Designing an antibody Fv against an EthD domain-containing protein

The binder covers a mostly helical surface on an EthD domain-containing protein from Actinomycetes, where charged and polar side chains lie beside aromatic and aliphatic ones. All structures and effects on binding here are computed, not measured.

Target sequence: MIKYIALYKRPADAEDFDEKYFGSHLPLIDRTPGLLRQEVAHVTRTYVPGFLGDAEPYLIAELYFESEAAMKAAFKSPEWQAGGANLTEIGGMDLVAMFAAEIKEEL

Starting antibody Fv: VH: QITLKESGPTLVKPTQTLTLTCTFSGFSLTEEGVYVSWIRQPPGKALEWLASIDYDDDKYNNPSLKSRLTVTKDTSKNQVVLTMTNMDPVDTATYYCARVDMLKGFFIIMTVWGQGTLVTVSS VL: DIQMTQSPSSLSTSVGDRVTITCRASQGILVDLAWYQQKPGKAPKLLIYAASLLHSGVASRFSGSGSGTDFTFTISSLQPEDVATYFCQQFNSRPWTFGQGTKLEIK

Co-folded model of the target and the binder:
């Protein structure tokens, strides 16, 4: 199983960003073919300040795919591309770092 | 350094088949999220996307030319080949190949272009 | 197919001036627009993608904005080396299509 992780810096207007993220971005990403589920969480505390640079993380999105092949196919979809366009429109593209990781230990 | 170079005939007669080769270096078409595209520019006109082939061997053709175009790859030689049948004088153009990347994990964009090769179709 | 209409077709201005070029799509393309620079006898060079995101290594005097159907490309202070043809490309849907170009010259 593959996990795709998006890590967001704190936006200038967090309330406005959250409204757009949960209101428009999250539903668009949810349409991505092959996406098993997504988990979105606000960061409540950074235990090692400065490790990720000057800006502290604000929001974490985790997307689950059955396999690397499924994730690659999803990234070619128009649904995924619409999610990226929306993220740019809401200002999230300037705030985000993204990773893919293989889940080695489930449960 | 990533480079791409187009090669093939510069003069083709009407009805003949054009075969162009894109030879690239600094990357492999086995890398995830990497495509190679063919684009042409007729003299004094806008660029026109022709075809693409990706790292998974998926092929994409411009529907207006679909029956005339074949794109293939040879990953061991770092080459992509475009074949275009039934050439006509209106197909006179500079032909480019370009590397395509998935920028920011979302945007599929031509990021590096070859220098182009002029193909003239005349009797 | 999505038609891209670029304006103006040519422009002549002075070093140090602000340059503005527009691109209009025949239907909504979100932010799925790139801007390229092409100097005579040279390959096109990517400047901006996703309407507003500056490609790596591109000078900060270049910028872009817009969404939907109307897009703007700006050079904040024209330099002698910016003499080129500039064109937009939509990557929202296949076939990918290009604007006819704007030839930029210095007076």
């Amino acid at each position: 199983m593959i996990k795709y992780i998006a890590l967001y810096k704190r936006p200038a207007d967090a309330e406005d960003f959250d409204e757009k993220y949960f209101g428009s971005h999250l539903p668009l990403i949810d349409r991505t073919p092959g996406l098993l589920r997504q988990e979105v969480a606000h960061v409540t505390r950074t235990y090692v300040p400065g490790f990720l640079g000057d800006a502290e993380p604000y929001l974490i999105a985790e997307l689950y795919f059955e396999s690397e092949a499924a994730m690659k196919a999803a990234f070619k979809s128009p649904e995924w591309q619409a999610g990226g366009a929306n993220l740019t429109e809401i200002g999230g593209m300037d705030l985000v770092a993204m990773f893919a990781a293989e889940i080695k230990e489930e449960l | 350094q990533i480079t791409l170079k187009e090669s093939g005939p510069t003069l083709v007669k009407p009805t003949q088949t054009l075969t162009l080769t894109c030879t690239f270096s600094g990357f492999s078409l086995t890398e995830e999220g990497v495509y190679v595209s063919w684009i042409r520019q007729p003299p004094g006109k806008a660029l026109e996307w022709l075809a693409s082939i990706d790292y998974d061997d998926d092929k994409y053709n411009n529907p207006s030319l679909k029956s005339r175009l074949t794109v293939t790859k040879d990953t061991s030689k770092n080459q992509v080949v475009l074949t275009m049948t039934n050439m006509d004088p209106v197909d006179t153009a500079t032909y480019y190949c370009a590397r395509v990347d998935m920028l920011k994990g979302f945007f599929i964009i031509m990021t590096v272009w070859g220098q182009g090769t002029l193909v003239t179709v005349s009797s | 197919d999505i038609q891209m209409t670029q304006s103006p077709s040519s422009l002549s201005t002075s070093v140090g001036d602000r340059v503005t070029i527009t691109c209009r799509a025949s239907q909504g393309i979100l932010v799925d627009l790139a801007w390229y620079q092409q100097k005579p006898g040279k390959a096109p060079k990517l400047l901006i993608y996703a309407a507003s995101l500056l490609h790596s290594g591109v000078a900060s005097r270049f910028s872009g904005s817009g969404s939907g159907t109307d897009f703007t490309f700006t050079i904040s202070s024209l330099q002698p080396e910016d003499v080129a043809t500039y064109f937009c490309q939509q990557f929202n849907s296949r076939p990918w299509t290009f604007g006819q170009g704007t030839k930029l010259e210095i007076k």

Binder residues are marked heavy or light, and all others belong to the target. Numbering runs sequentially along each chain and follows no antibody scheme. Each variant is made from and compared with the parent, the best design so far.

1. What consequence does heavy Y55F have for binding? Essentially none is predicted, so the parent stays. Either ring at this CDR-H2 position rests against target Lys72 and Lys76, which suggests that the tyrosine hydroxyl adds little.

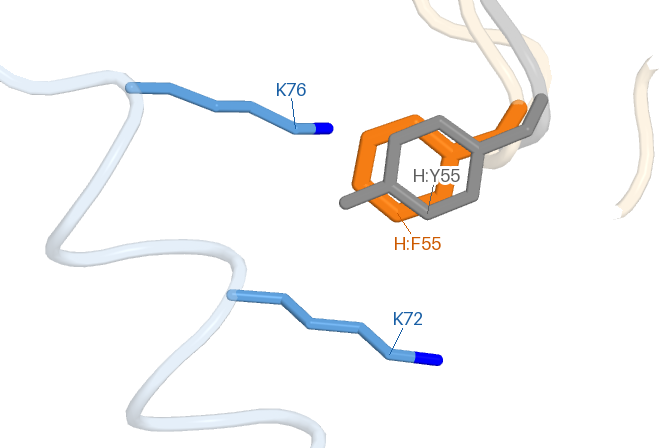
Heavy Y55F beside target Lys72 and Lys76, with the old side chain in gray, the new one in orange and target residues in blue. In every panel, a dashed line is a polar contact in that particular model; the text counts only contacts that most of the models share.

2. Should light L30Y be avoided? Yes, predicted binding drops. Light Leu30, in CDR-L1, lies against target Ala82 and Ala85, whereas tyrosine keeps only Ala85. The larger ring probably fits less well over these small helical residues.

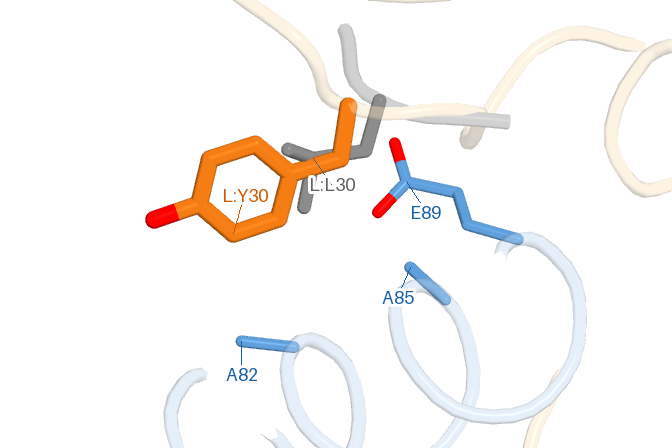
Light L30Y with target Ala82, Ala85 and Glu89.

3. Does heavy E32A weaken binding? Yes, it is predicted to do so sharply. Heavy Glu32, in CDR-H1, sits near the like charge of target Glu68 but also leans on Lys72, and alanine holds no lasting contact. Losing an acid beside that lysine may outweigh both the relief from repulsion and the new hydrogen bonds from heavy Lys104 to Tyr4, Met93 and Val96.

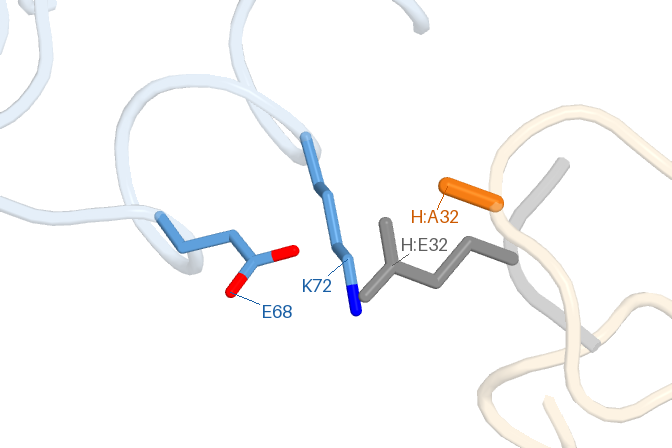
Heavy E32A with target Glu68 and Lys72.

4. What does light N92L do to binding? Binding is predicted to become weaker, and the change is dropped. Both asparagine and leucine at this CDR-L3 position only graze target Gln81, so the contacts do not explain the loss.

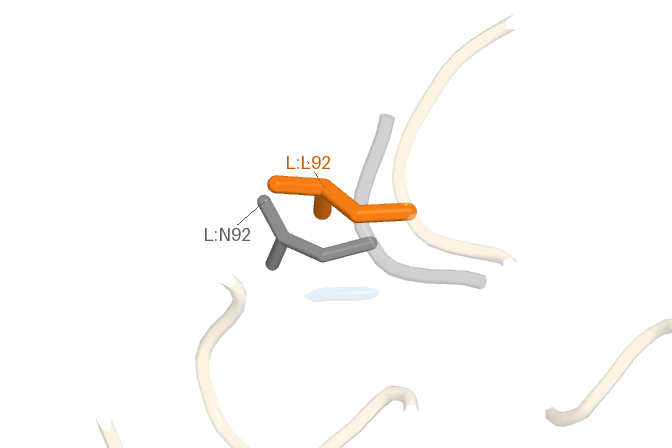
Light N92L, with no target residue near enough to draw.

5. Should heavy D54Q be avoided? Yes, predicted binding falls steeply. Heavy Asp54, in CDR-H2, forms a salt bridge with target Lys76. Glutamine offers only a neutral hydrogen bond, and neighboring heavy Tyr55 loses its hold on Lys72 and Lys76. The negative charge seems to help seat this loop.

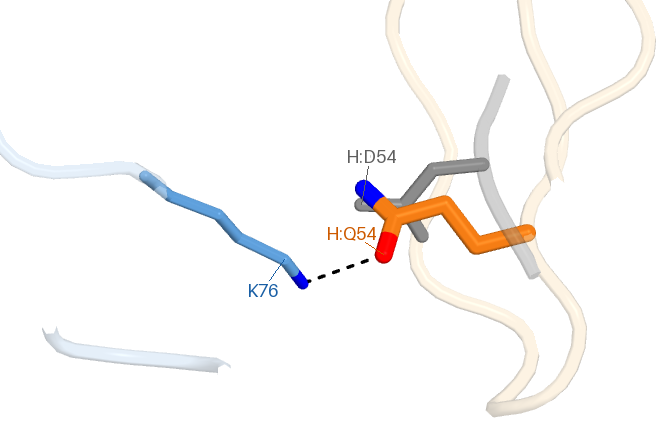
Heavy D54Q with target Lys76.

6. Does light V31F weaken binding? Yes, by a wide margin in the prediction. Light Val31, in CDR-L1, nestles against target Ala85, Thr88 and Glu89. Phenylalanine loses Ala85, perhaps because the ring is too bulky to sit as close to the helix.

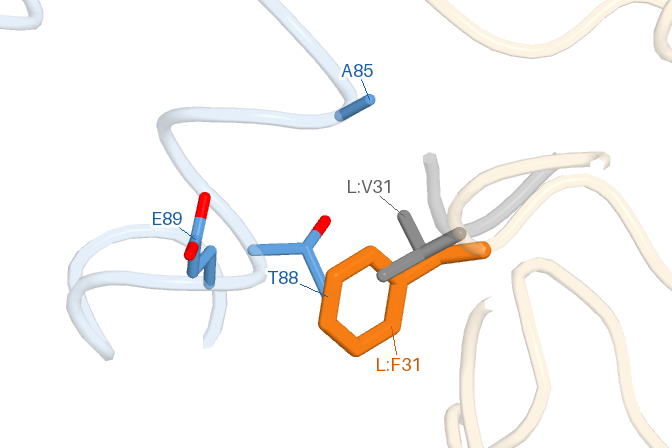
Light V31F with target Ala85, Thr88 and Glu89.

7. What consequence does heavy D54R have for binding? Predicted binding becomes much weaker, and the parent stays. Where aspartate pairs with target Lys76, arginine leaves the binder with no reliable placement. Repulsion between positive charges is a likely cause and, with the glutamine result, points to a need for an acid here.

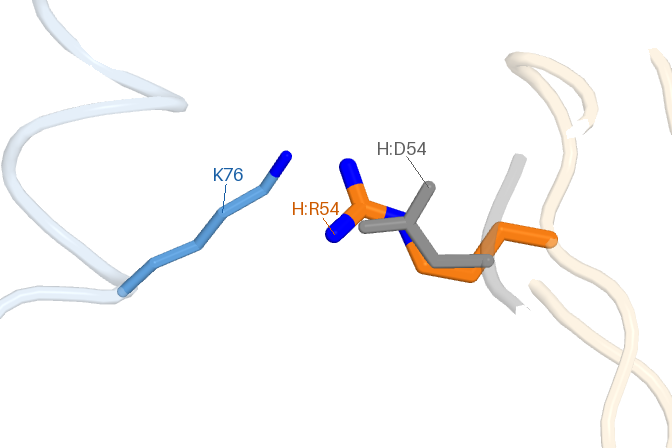
Heavy D54R with target Lys76.

8. Should light V31D be avoided? Yes, computed binding drops greatly. The complex becomes too uncertain for its contacts to be read. Aspartate would put a negative charge near target Glu89 and remove valine's nonpolar contact with Ala85 and Thr88, so this position appears to need something both compact and nonpolar.

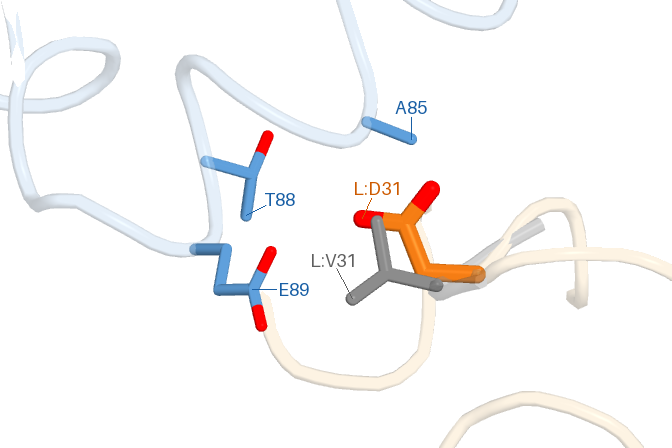
Light V31D with target Ala85, Thr88 and Glu89.

9. Does light D32L weaken binding? No, it is predicted to strengthen it, and this variant becomes the parent. Aspartate at this CDR-L1 position merely brushes target Ala85, while leucine settles against Pro78 and Gln81, plausibly because it suits the nonpolar proline ring. The binder also shifts: heavy Tyr60 gains a hydrogen bond to Lys76, heavy Leu103 meets Met93, and heavy Lys104 bonds to the Met93 backbone. Heavy Glu32 leaves Glu68 and Lys72, and heavy Asp54 gives up its bridge to Lys76.

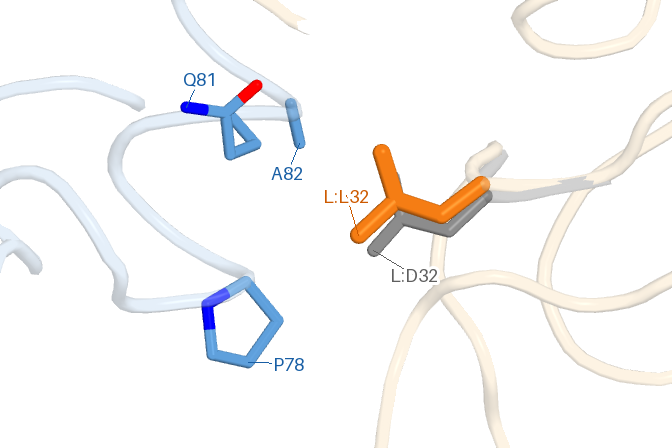
Light D32L with target Pro78, Gln81 and Ala82, the old binder overlaid on the new pose.

10. How does heavy Y55W affect binding? Predicted binding is about the same, so tyrosine stays. In this parent, heavy Tyr55 has no stable contact with the target, and the larger tryptophan finds none either.

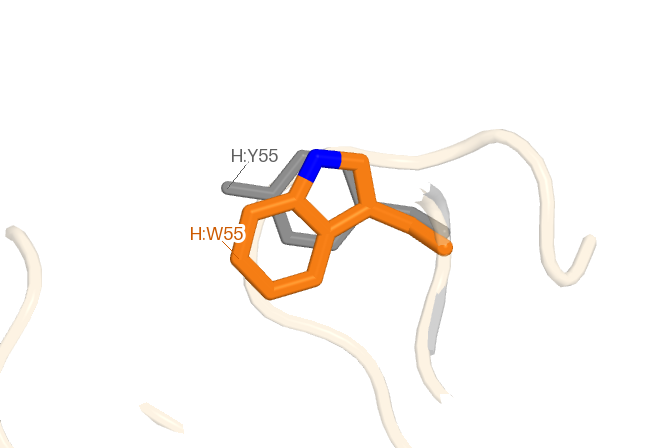
Heavy Y55W, with no target residue near enough to draw.

11. Should light L32F be avoided? Yes, a large drop in binding is predicted. Phenylalanine keeps target Gln81 but trades Pro78 for Ala85. The binder moves, restoring the starting contacts of heavy Glu32 and heavy Asp54 while separating heavy Tyr60 from Lys76 and heavy Leu103 from Met93. Leucine's advantage therefore seems to depend on shape as well as hydrophobicity.

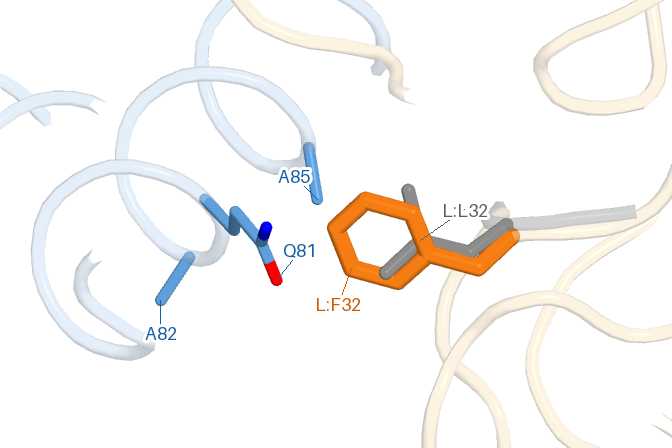
Light L32F with target Gln81, Ala82 and Ala85, the old binder overlaid on the new pose.

12. Does heavy F106K weaken binding? Yes, the predicted loss is large. Heavy Phe106, in CDR-H3, presses against target Trp80, Gln81, Gly84 and Met93. Lysine reaches all but Gln81, yet the binder shifts, and heavy Leu103 and heavy Lys104 lose contacts around Met93. A charge in this largely nonpolar patch probably costs more than the regained bridge from heavy Asp54 to Lys76 repays.

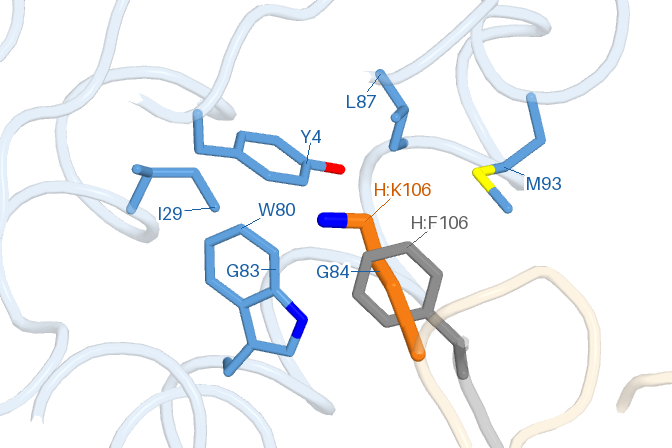
Heavy F106K with target Tyr4, Ile29, Trp80, Gly83, Gly84, Leu87 and Met93.

13. What consequence does heavy G105N have for binding? Little or none is predicted, and glycine stays. Glycine at this CDR-H3 position makes a backbone hydrogen bond to target Gln81. Asparagine bonds through its backbone to Trp80 instead, hydrogen-bonds to Tyr4 and touches Phe75. As the binder shifts, heavy Asp54 and heavy Tyr55 replace heavy Tyr60 at Lys76, and contacts with Met93 are lost, so gains and losses may cancel.

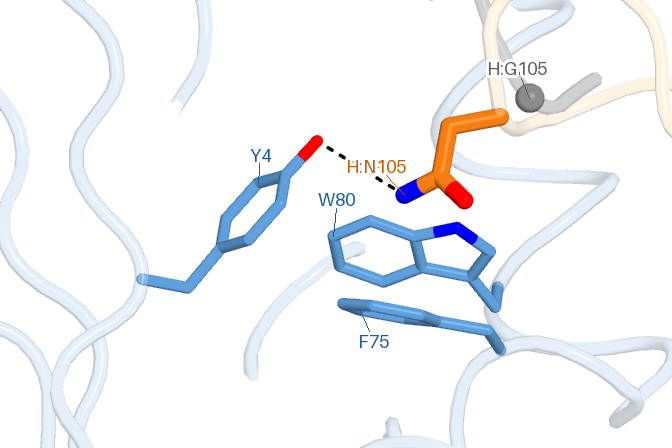
Heavy G105N with target Tyr4, Phe75 and Trp80.

14. Should heavy Y60F be avoided? Not necessarily; it is predicted to be neutral, though it is not carried forward. Removing the hydroxyl from this CDR-H2 residue ends its hydrogen bond to target Lys76 and leaves no lasting contact. That bond is apparently worth little.

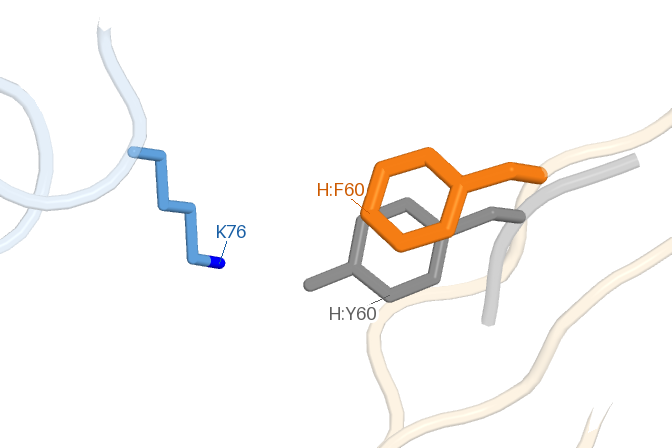
Heavy Y60F with target Lys76.

15. Does heavy Y60E weaken binding? No, predicted binding strengthens, making this variant the parent. Glutamate only skims target Lys76, to which tyrosine hydrogen-bonds, but the binder repositions. Heavy Asp54 and heavy Asp58 now form salt bridges with Lys72, and heavy Tyr55 rests against it. A more acidic loop plausibly matches the target's lysines well enough to outweigh the contacts that heavy Leu103 and heavy Lys104 lose around Met93 and Val96.

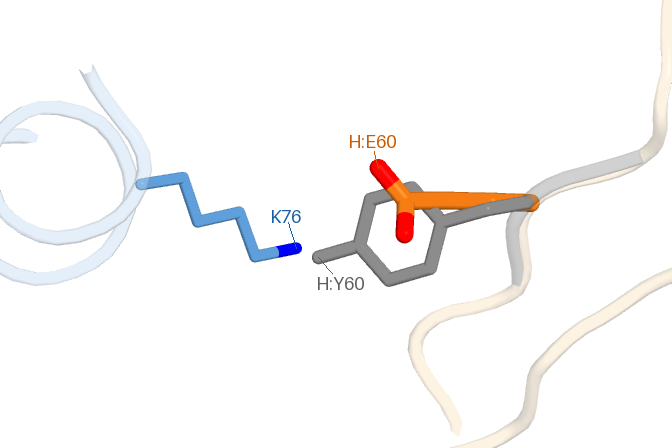
Heavy Y60E with target Lys76, the old binder overlaid on the new pose.

16. What does heavy G105K do to binding? Modelled binding becomes weaker, so the parent stays. Lysine keeps the backbone hydrogen bond that glycine now makes to target Trp80 and adds contact with Met98, while heavy Asp54 gains a bridge to Lys76. These gains do not explain the decline, though placing a charge against methionine may be costly.

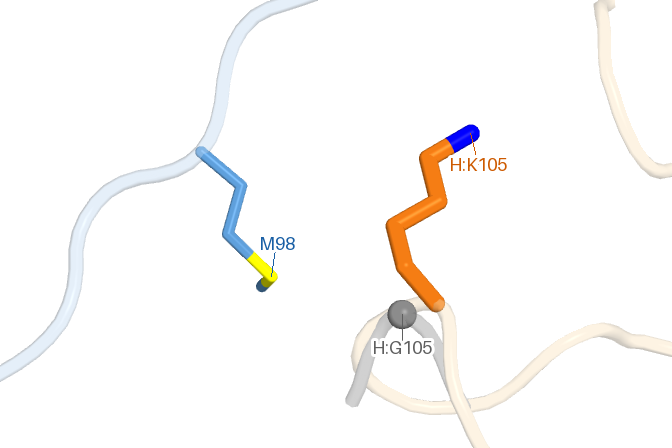
Heavy G105K with target Met98.

17. Should heavy M102F be avoided? No, it boosts predicted binding and is carried forward. Both methionine and phenylalanine at this CDR-H3 position lie against target Phe75. Since the partner is unchanged, the gain may come from a rigid ring fitting that aromatic surface better than a flexible chain does.

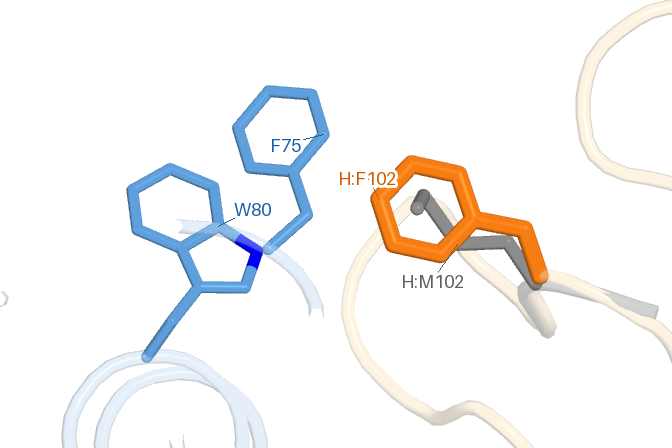
Heavy M102F with target Phe75 and Trp80.

The best design overall is light D32L + heavy Y60E + heavy M102F. It is predicted to bind far better than the starting Fv, and its interface is modelled with confidence.

Final sequence: VH: QITLKESGPTLVKPTQTLTLTCTFSGFSLTEEGVYVSWIRQPPGKALEWLASIDYDDDKENNPSLKSRLTVTKDTSKNQVVLTMTNMDPVDTATYYCARVDFLKGFFIIMTVWGQGTLVTVSS VL: DIQMTQSPSSLSTSVGDRVTITCRASQGILVLLAWYQQKPGKAPKLLIYAASLLHSGVASRFSGSGSGTDFTFTISSLQPEDVATYFCQQFNSRPWTFGQGTKLEIK

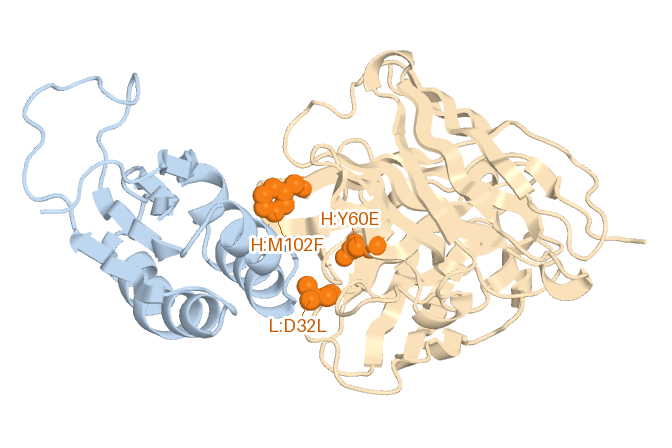
The whole final complex, with the target in pale blue, the binder in pale orange and the side chains that differ from the start as orange spheres.

The predictions favor an acidic CDR-H2 facing the target's lysines. In the final design, heavy Asp54, heavy Asp56 and heavy Asp58 pair with Lys72, and heavy Glu60 pairs with Lys76. Glutamate is also preferred over alanine at heavy position 32, despite nearby Glu68. In CDR-H3, aromatic rings are favored, with heavy Phe102 on Phe75 and heavy Phe106 among Trp80, Gly83, Gly84, Leu87, Met93 and Met98. CDR-L1 does best with aliphatic side chains: light Leu30 on Pro78 and Ala82, light Leu32 on Pro78 and Gln81, and compact light Val31 between them.

Heavy position 55 tolerates the other aromatic rings tried, and heavy position 105 accepts asparagine. The predictions argue against removing or reversing the charge of heavy Asp54, lysine at heavy positions 105 or 106, aromatic rings at light positions 30 to 32, aspartate at light positions 31 or 32, and leucine at light position 92.